Biochemist: The target is a molybdate transport repressor ModE-like protein from Actinocrispum wychmicini, with this sequence: MVERRTKVSARHRHGENVSLRQLEYFVATASHRTITAAARKLGVSQSTLSQQLSELERIVGARLLVRHSGGVTLTEAGRVLAGRAQRVLTEVGHAVLATRAAAHRDPRS

The starting minibinder is: SEEELEARAERIFEEANGPDFPYNKVLAKVYVKLKAAGAEKLSEEELDEAFDEALEEVMEELGIEVPPFMEIPMQYLVRQILEKLQ

The two are predicted to dock like this:
């Protein structure tokens, strides 16, 4: 009983879940190579972006970015995640487009 | 030639996104436009603007609309190919 409650609590810690927004933020940062440029592209504050990137690193359990005076570069783990995240975001978009196509084939018009 | 470069780029994007992804040709055409514009010499801000302009041109050329939510992953991939320079 007690052990099950403990394991359920650990499994449902929300800080252990990567979000699509975090992946989008990360891919934009990897693409634009500065927090400033990525935040501008995303339409968010630099502080919000930086906070979400740090949270993503905590969830993944690895440094993904190295910050320096010229911007950011990816660690090896960061390069792996950036490629995987790009594919995830593309597939989400693909799913939305396929759903829209199905809806247009069967509208009341 | 540009046609050969576009075809090679399209195959690369098909490997990355799958052959059924509807925008692989869009990506290939944007890549060719950016390569022709000397993208490697552009600042970050110039490259971002050039990508947006190239995408608009390709959408008009093909009569296709690319939803805004696709631009982040698409720009990432185009930039990866430009930077690795193949």

Where does it sit?

Structural biologist: On a mostly helical site. The target offers nonpolar surface around Val27, Leu89 and Leu97, and a polar patch at Ser31, His32, Arg33 and Lys41. All structures and binding outcomes here are computed, not measured. Each trial changes binder residues in the template, the best design so far.

Biochemist: What are Asp20Glu, Glu44Pro and Glu71Asp likely to do to binding?

Structural biologist: Glu44 hydrogen-bonds to target His32 and touches Ala37, while binder Asp20 and Glu71 graze target His94 and Lys41, respectively. The changes likely diminish binding. Asp71 gains a salt bridge to target Lys41, but Glu20 has no steady partner and Pro44 loses the histidine. That loss, or proline straining its helix, may outweigh the gain.

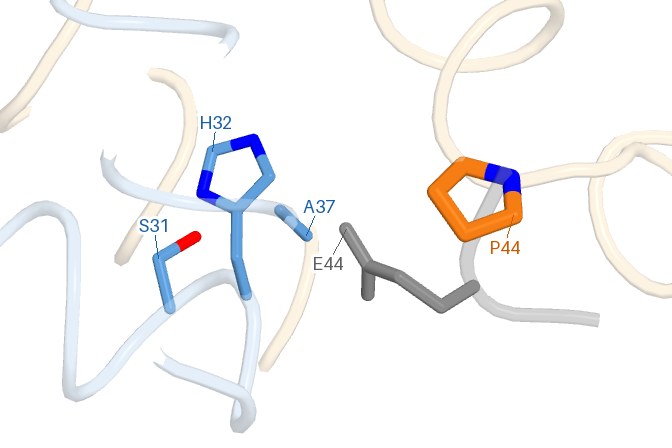
Glu44Pro, with the old side chain gray, the new one orange, and target Ser31, His32 and Ala37 blue. Only one of the repeated predictions is pictured each time, with dashes for its possible hydrogen bonds; the text goes by what most predictions agree on, which may be fewer bonds.

Biochemist: Is binding worse or better with Pro73Val, Val78Pro and Arg79Gln?

Structural biologist: Pro73 rests on target Leu89, Val78 has no steady contact, and Arg79 hydrogen-bonds to target His32 and the Ser31 backbone. Predicted binding is far worse, with no reliable placement. A new proline may distort the binder's fourth helix, which supplies much of the interface.

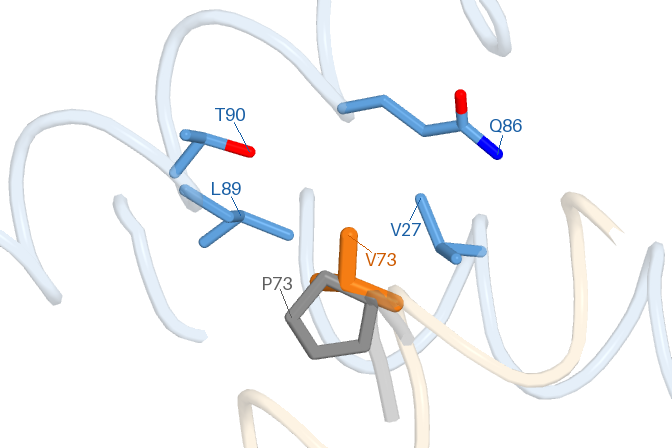
Pro73Val with target Val27, Gln86, Leu89 and Thr90.

Biochemist: Do Gln75Ala, Tyr76Leu and Glu83Asp compromise recognition?

Structural biologist: Gln75 skims the polar patch, Glu83 pairs with target Arg33, and Tyr76 lies across target Val27, Ala30, Ser31, Ala82 and Gln86. Yes, predicted recognition suffers badly. The new contacts are uncertain, but leucine may be unable to cover the surface that the broad ring does.

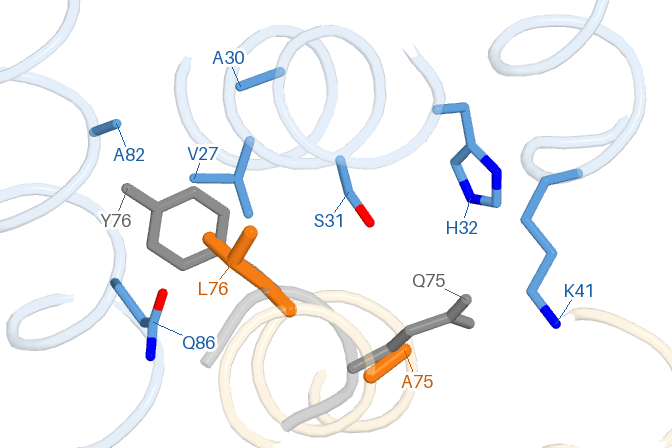
Tyr76Leu and Gln75Ala with target Val27, Ser31, His32 and Gln86.

Biochemist: Would leaving the Glu44Pro, Asp48Ser and Phe69Ile variant off a panel mean missing a better binder?

Structural biologist: Glu44 bonds to target His32, Asp48 pairs with target Lys41, and Phe69 covers target Gly93 and Val96. No, expected binding declines. No dependable complex emerges, though removing two acids beside the polar patch could be costly.

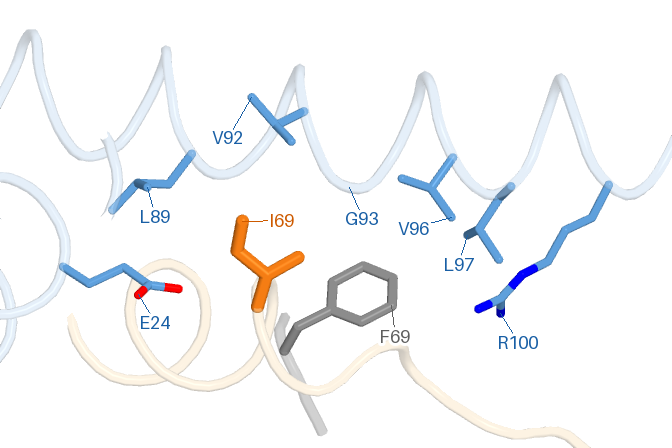
Phe69Ile with target Gly93, Val96 and Leu97.

Biochemist: How does binding shift, if at all, with Tyr76Pro and Arg79Gln?

Structural biologist: Tyr76 spans target Val27 and Gln86, and Arg79 holds target Ser31 and His32. Computed binding shifts sharply downward, leaving the placement unclear. Proline removes both the ring and a backbone hydrogen-bond donor, plausibly harming packing and helix together.

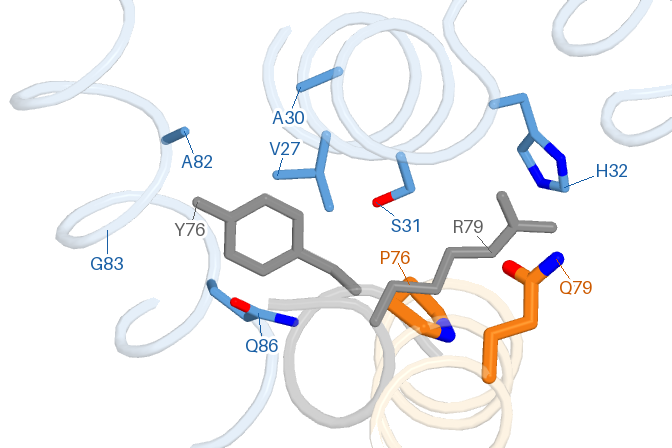
Tyr76Pro and Arg79Gln with target Val27, Ser31, His32 and Gln86.

Biochemist: Does Gln75Glu with Arg79Lys represent an improvement?

Structural biologist: Gln75 only brushes target Ser31, His32 and Lys41, while Arg79 bonds to the first two. Yes, predicted binding improves, and this becomes the template. Glu75 hydrogen-bonds to target His32, and Lys79 keeps the bond to the target's Ser31 backbone. Binder Asp48 also bonds to the histidine, while Glu44 switches to target Arg33. An extra carboxylate probably suits this patch of hydrogen-bond donors, though neither change is isolated.

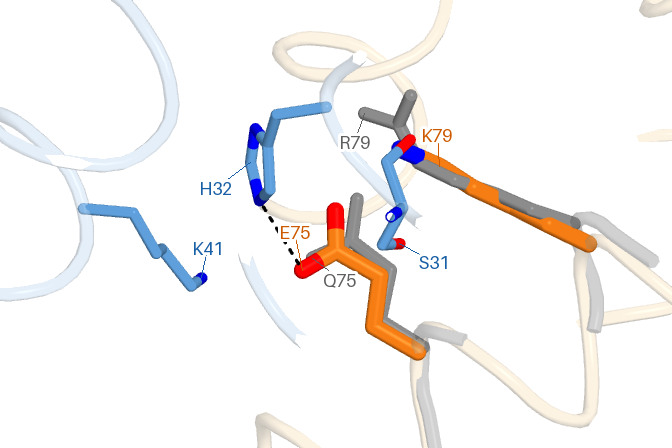
Arg79Lys and Gln75Glu with target Ser31, His32 and Lys41.

Biochemist: What are Tyr23Phe, Asp52Val and Lys79Tyr likely to do?

Structural biologist: Tyr23 touches target Leu97, Asp52 pairs with target Lys41, and Lys79 bonds to target Ser31. They likely diminish binding greatly. The geometry is unresolved, but valine cannot form a salt bridge, and tyrosine may fit poorly in place of flexible lysine.

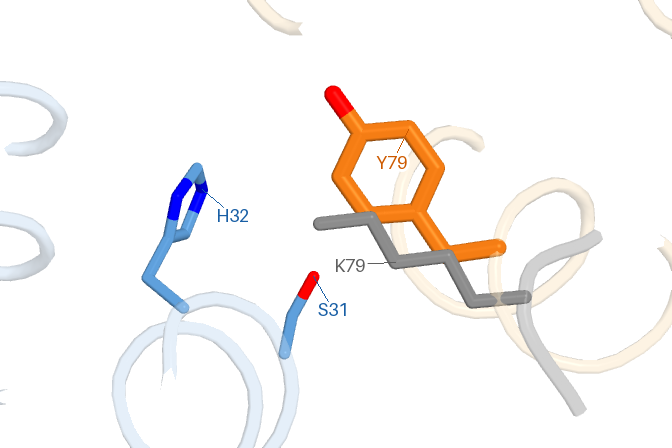
Lys79Tyr with target Ser31 and His32.

Biochemist: Is binding worse or better with Tyr23Phe, Glu44Met and Glu83Met?

Structural biologist: Tyr23 meets target Leu97, and both glutamates form salt bridges with target Arg33. Modelled binding is better, so all three changes join the template. Phe23 keeps the leucine contact, Met44 lies against the arginine, and Met83 just grazes it. Exposed salt bridges may be worth little when water competes for the charges, but the contacts don't clearly explain the gain.

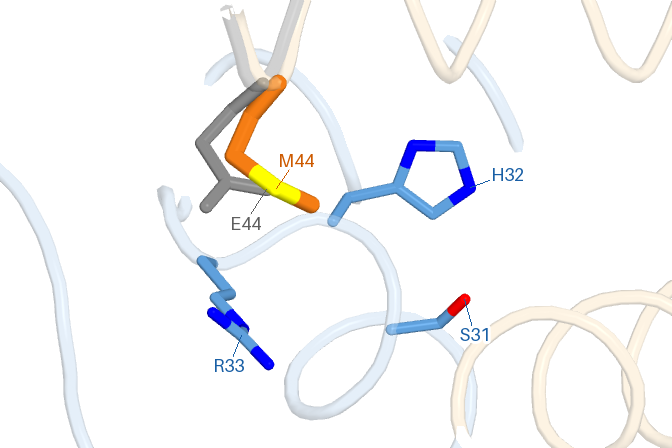
Glu44Met with target Ser31, His32 and Arg33.

Biochemist: Do Phe21Leu, Tyr76Phe and Lys79Thr compromise recognition?

Structural biologist: Phe21 sits against target Thr90 and His94, Tyr76 covers the surface around target Val27, and Lys79 bonds to target Ser31. Yes, predicted recognition is severely compromised, with no trustworthy arrangement. Threonine may be too short to reach the serine, though the lost ring at 21 or hydroxyl at 76 could also matter.

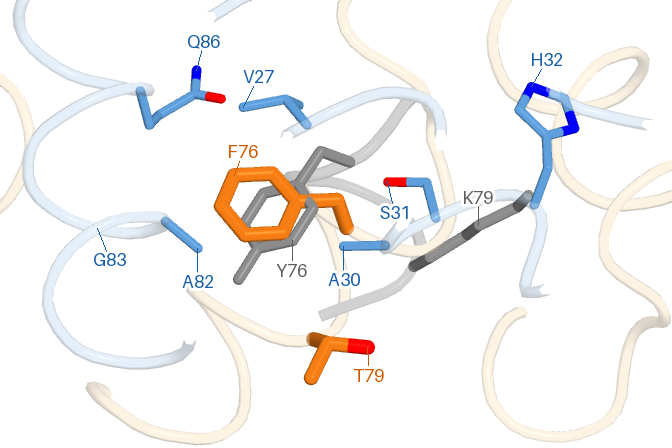
Tyr76Phe and Lys79Thr with target Val27, Ser31, Ala82 and Gln86.

Biochemist: Would skipping the Pro22Arg, Pro73Gln and Glu75Gln variant mean missing a better binder?

Structural biologist: Pro22 skims target His94 and Leu97, Pro73 touches target Leu89, and Glu75 engages target His32 and Lys41. No, expected binding declines steeply. Arg22 reaches target Leu97 and Gln73 bonds to the target's Leu89 backbone, but Gln75 loses both hydrogen bond and salt bridge. The missing charge may outweigh those additions.

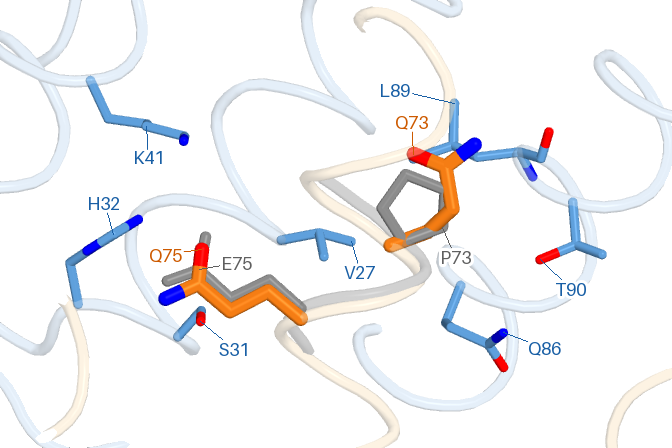
Pro73Gln and Glu75Gln with target His32, Lys41, Gln86 and Leu89.

Biochemist: How does binding shift with Phe23Ile, Glu75Arg and Tyr76Phe?

Structural biologist: Phe23 contacts target Leu97, Glu75 pairs with target Lys41, and Tyr76 lies over target Val27 and its neighbours. Computed binding shifts downward. Ile23 moves to target His94, and Phe76 keeps most of the ring's packing. Arg75 puts positive charge beside target Lys41, which loses its salt bridge to binder Glu71, so repulsion is a plausible contributor.

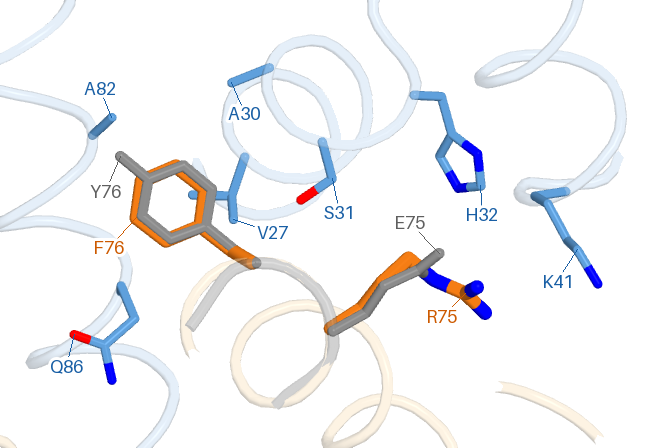
Tyr76Phe and Glu75Arg with target Val27, Ser31, His32 and Lys41.

Biochemist: Do Asn17Leu, Asp48Glu and Lys79Gln represent an improvement?

Structural biologist: Asn17 lightly meets target Gln86 and Thr90, Asp48 bonds to target His32, and Lys79 to target Ser31. No, a large regression is predicted. The contacts can't be read reliably, but altered side-chain reach might upset the hydrogen bonds at the polar patch.

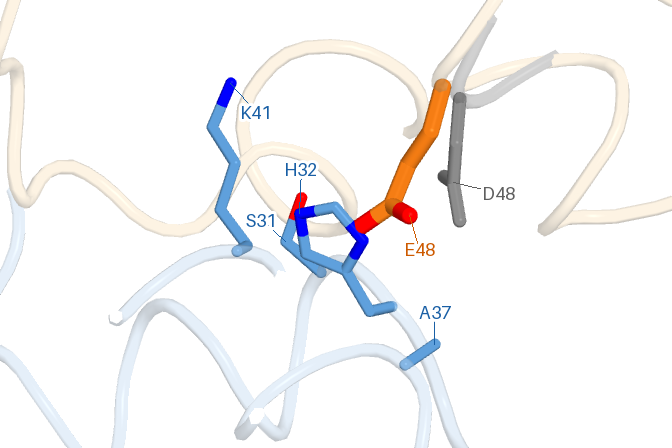
Asp48Glu laid onto the template's pose, with target Ser31, His32, Ala37 and Lys41.

Biochemist: What are Met59Glu, Phe69Lys and Met74Leu likely to do?

Structural biologist: Phe69 covers target Gly93 and Val96, and neither methionine has a lasting target contact. The changes likely enhance binding, and they enter the template. Glu59 stays off the interface, Lys69 brushes target Glu24, and Leu74 grazes target Thr90. Some packing is actually lost, so the contacts don't explain this result.

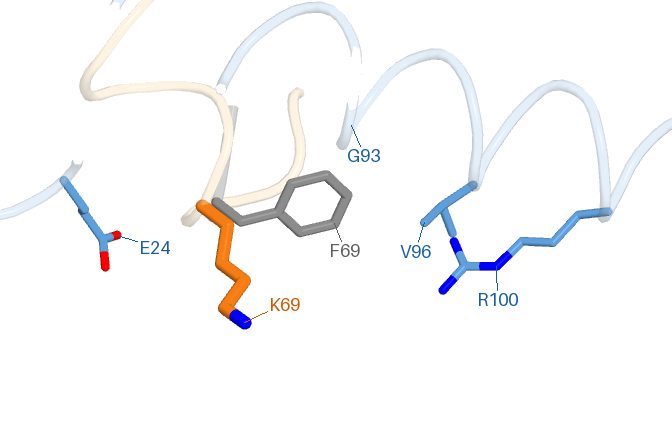
Phe69Lys with target Glu24, Gly93, Val96 and Arg100.

Biochemist: Is binding worse or better with Ile72Arg, Glu75Met and Tyr76Trp?

Structural biologist: Ile72 nestles among target Glu24, Val27, Ala28 and Leu42. Binder Tyr76 shares that valine, and Glu75 holds target His32 and Lys41. Predicted binding is far worse, without a credible placement. Arginine and tryptophan may crowd this largely nonpolar surface, while methionine gives up the charge pair.

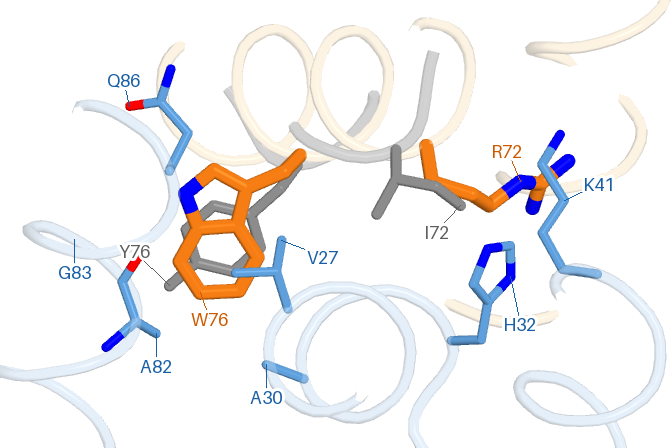
Tyr76Trp and Ile72Arg laid onto the template's pose, with target Val27, Ala30, Lys41 and Gln86.

Biochemist: Do Phe21Asn, Asp52Val and Glu75Tyr compromise recognition?

Structural biologist: Phe21 touches target Thr90 and His94, and both acids pair with target Lys41. Yes, modelled recognition is heavily compromised. Where the binder would sit is uncertain, but it probably suffers from losing charge pairs on one side and ring packing on the other.

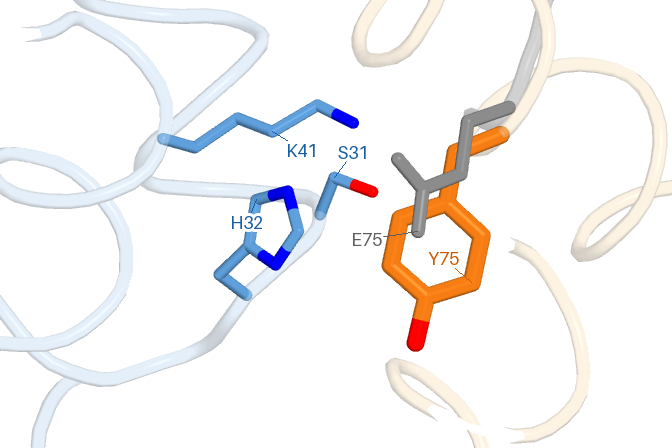
Glu75Tyr laid onto the template's pose, with target Ser31, His32 and Lys41.

Biochemist: Would omitting the Asp48Asn, Ile72Trp and Tyr76Ser variant mean missing a better binder?

Structural biologist: Asp48 bonds to target His32, while Ile72 and Tyr76 both press against target Val27. No, expected binding falls a long way, and no convincing complex emerges. Tryptophan may be too bulky for the isoleucine's place, and serine too small to replace a ring.

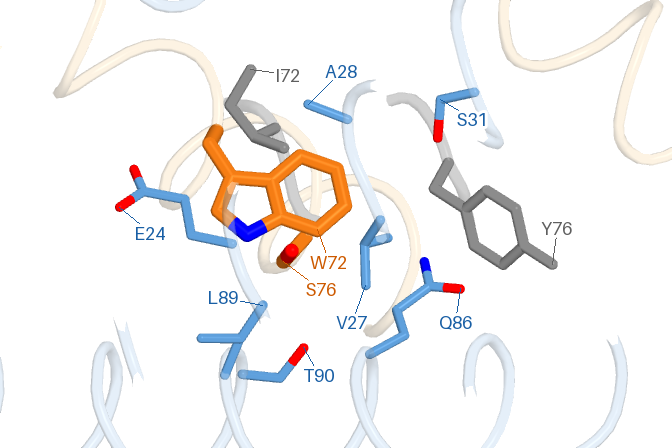
Ile72Trp and Tyr76Ser with target Glu24, Val27, Ala28 and Gln86.

Biochemist: How does binding shift with Asp48Glu, Met70Ala and Glu71Arg?

Structural biologist: Asp48 bonds to target His32, Met70 covers target Gly93, and Glu71 pairs with target Lys41. Predicted binding shifts far downward. Glu48 trades its hydrogen bond for a salt bridge to target Arg40, Ala70 scarcely reaches the target, and Arg71 finds no steady partner. The new bridge apparently cannot repay those losses.

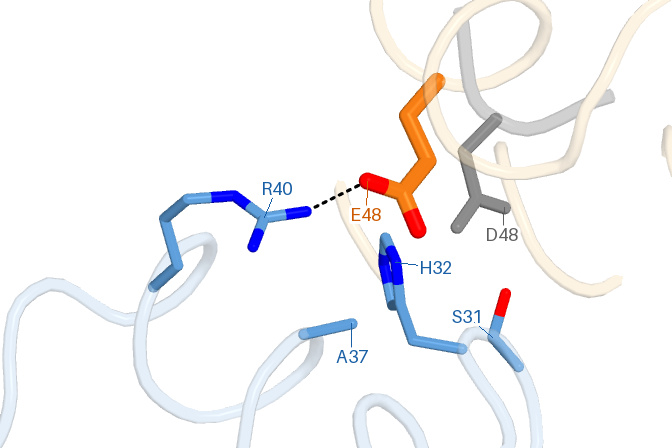
Asp48Glu with target Ser31, His32, Ala37 and Arg40.

Biochemist: Which design comes out best overall?

Structural biologist: The one carrying Tyr23Phe, Glu44Met, Met59Glu, Phe69Lys, Met74Leu, Gln75Glu, Arg79Lys and Glu83Met. It is predicted to bind far better than the start, with a confidently modelled interface. Its sequence is: SEEELEARAERIFEEANGPDFPFNKVLAKVYVKLKAAGAEKLSMEELDEAFDEALEEVEEELGIEVPPKMEIPLEYLVKQILMKLQ

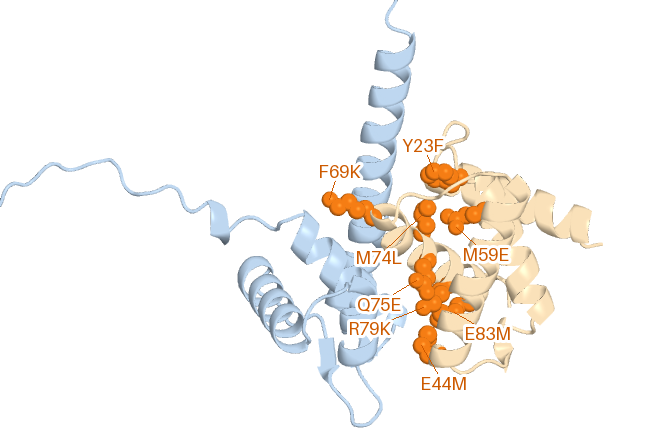
The whole final complex, with the target pale blue, the binder pale orange, and side chains that differ from the start as orange spheres.

Biochemist: So what does this target want from a binder?

Structural biologist: The changes come in groups, so individual preferences are inferences. The predictions favor a helix presenting a medium-sized nonpolar side chain, Ile72, and an aromatic ring, Tyr76, around target Val27, with binder Pro73 and Leu77 against target Gln86. Binder Phe21, Phe23 and Met70 extend the packing along the target helix from Thr90 to Leu97.

At the polar patch, they favor acids: Asp48 and Glu75 for target His32, and Asp52, Glu71 and Glu75 for target Lys41. Binder position 79 suits a long, positive hydrogen-bond donor such as lysine, reaching target Ser31, while methionine is acceptable beside target Arg33. They disfavor combinations that put new prolines in helices, enlarge Ile72, markedly resize Tyr76, or neutralize or reverse the acids facing target Lys41.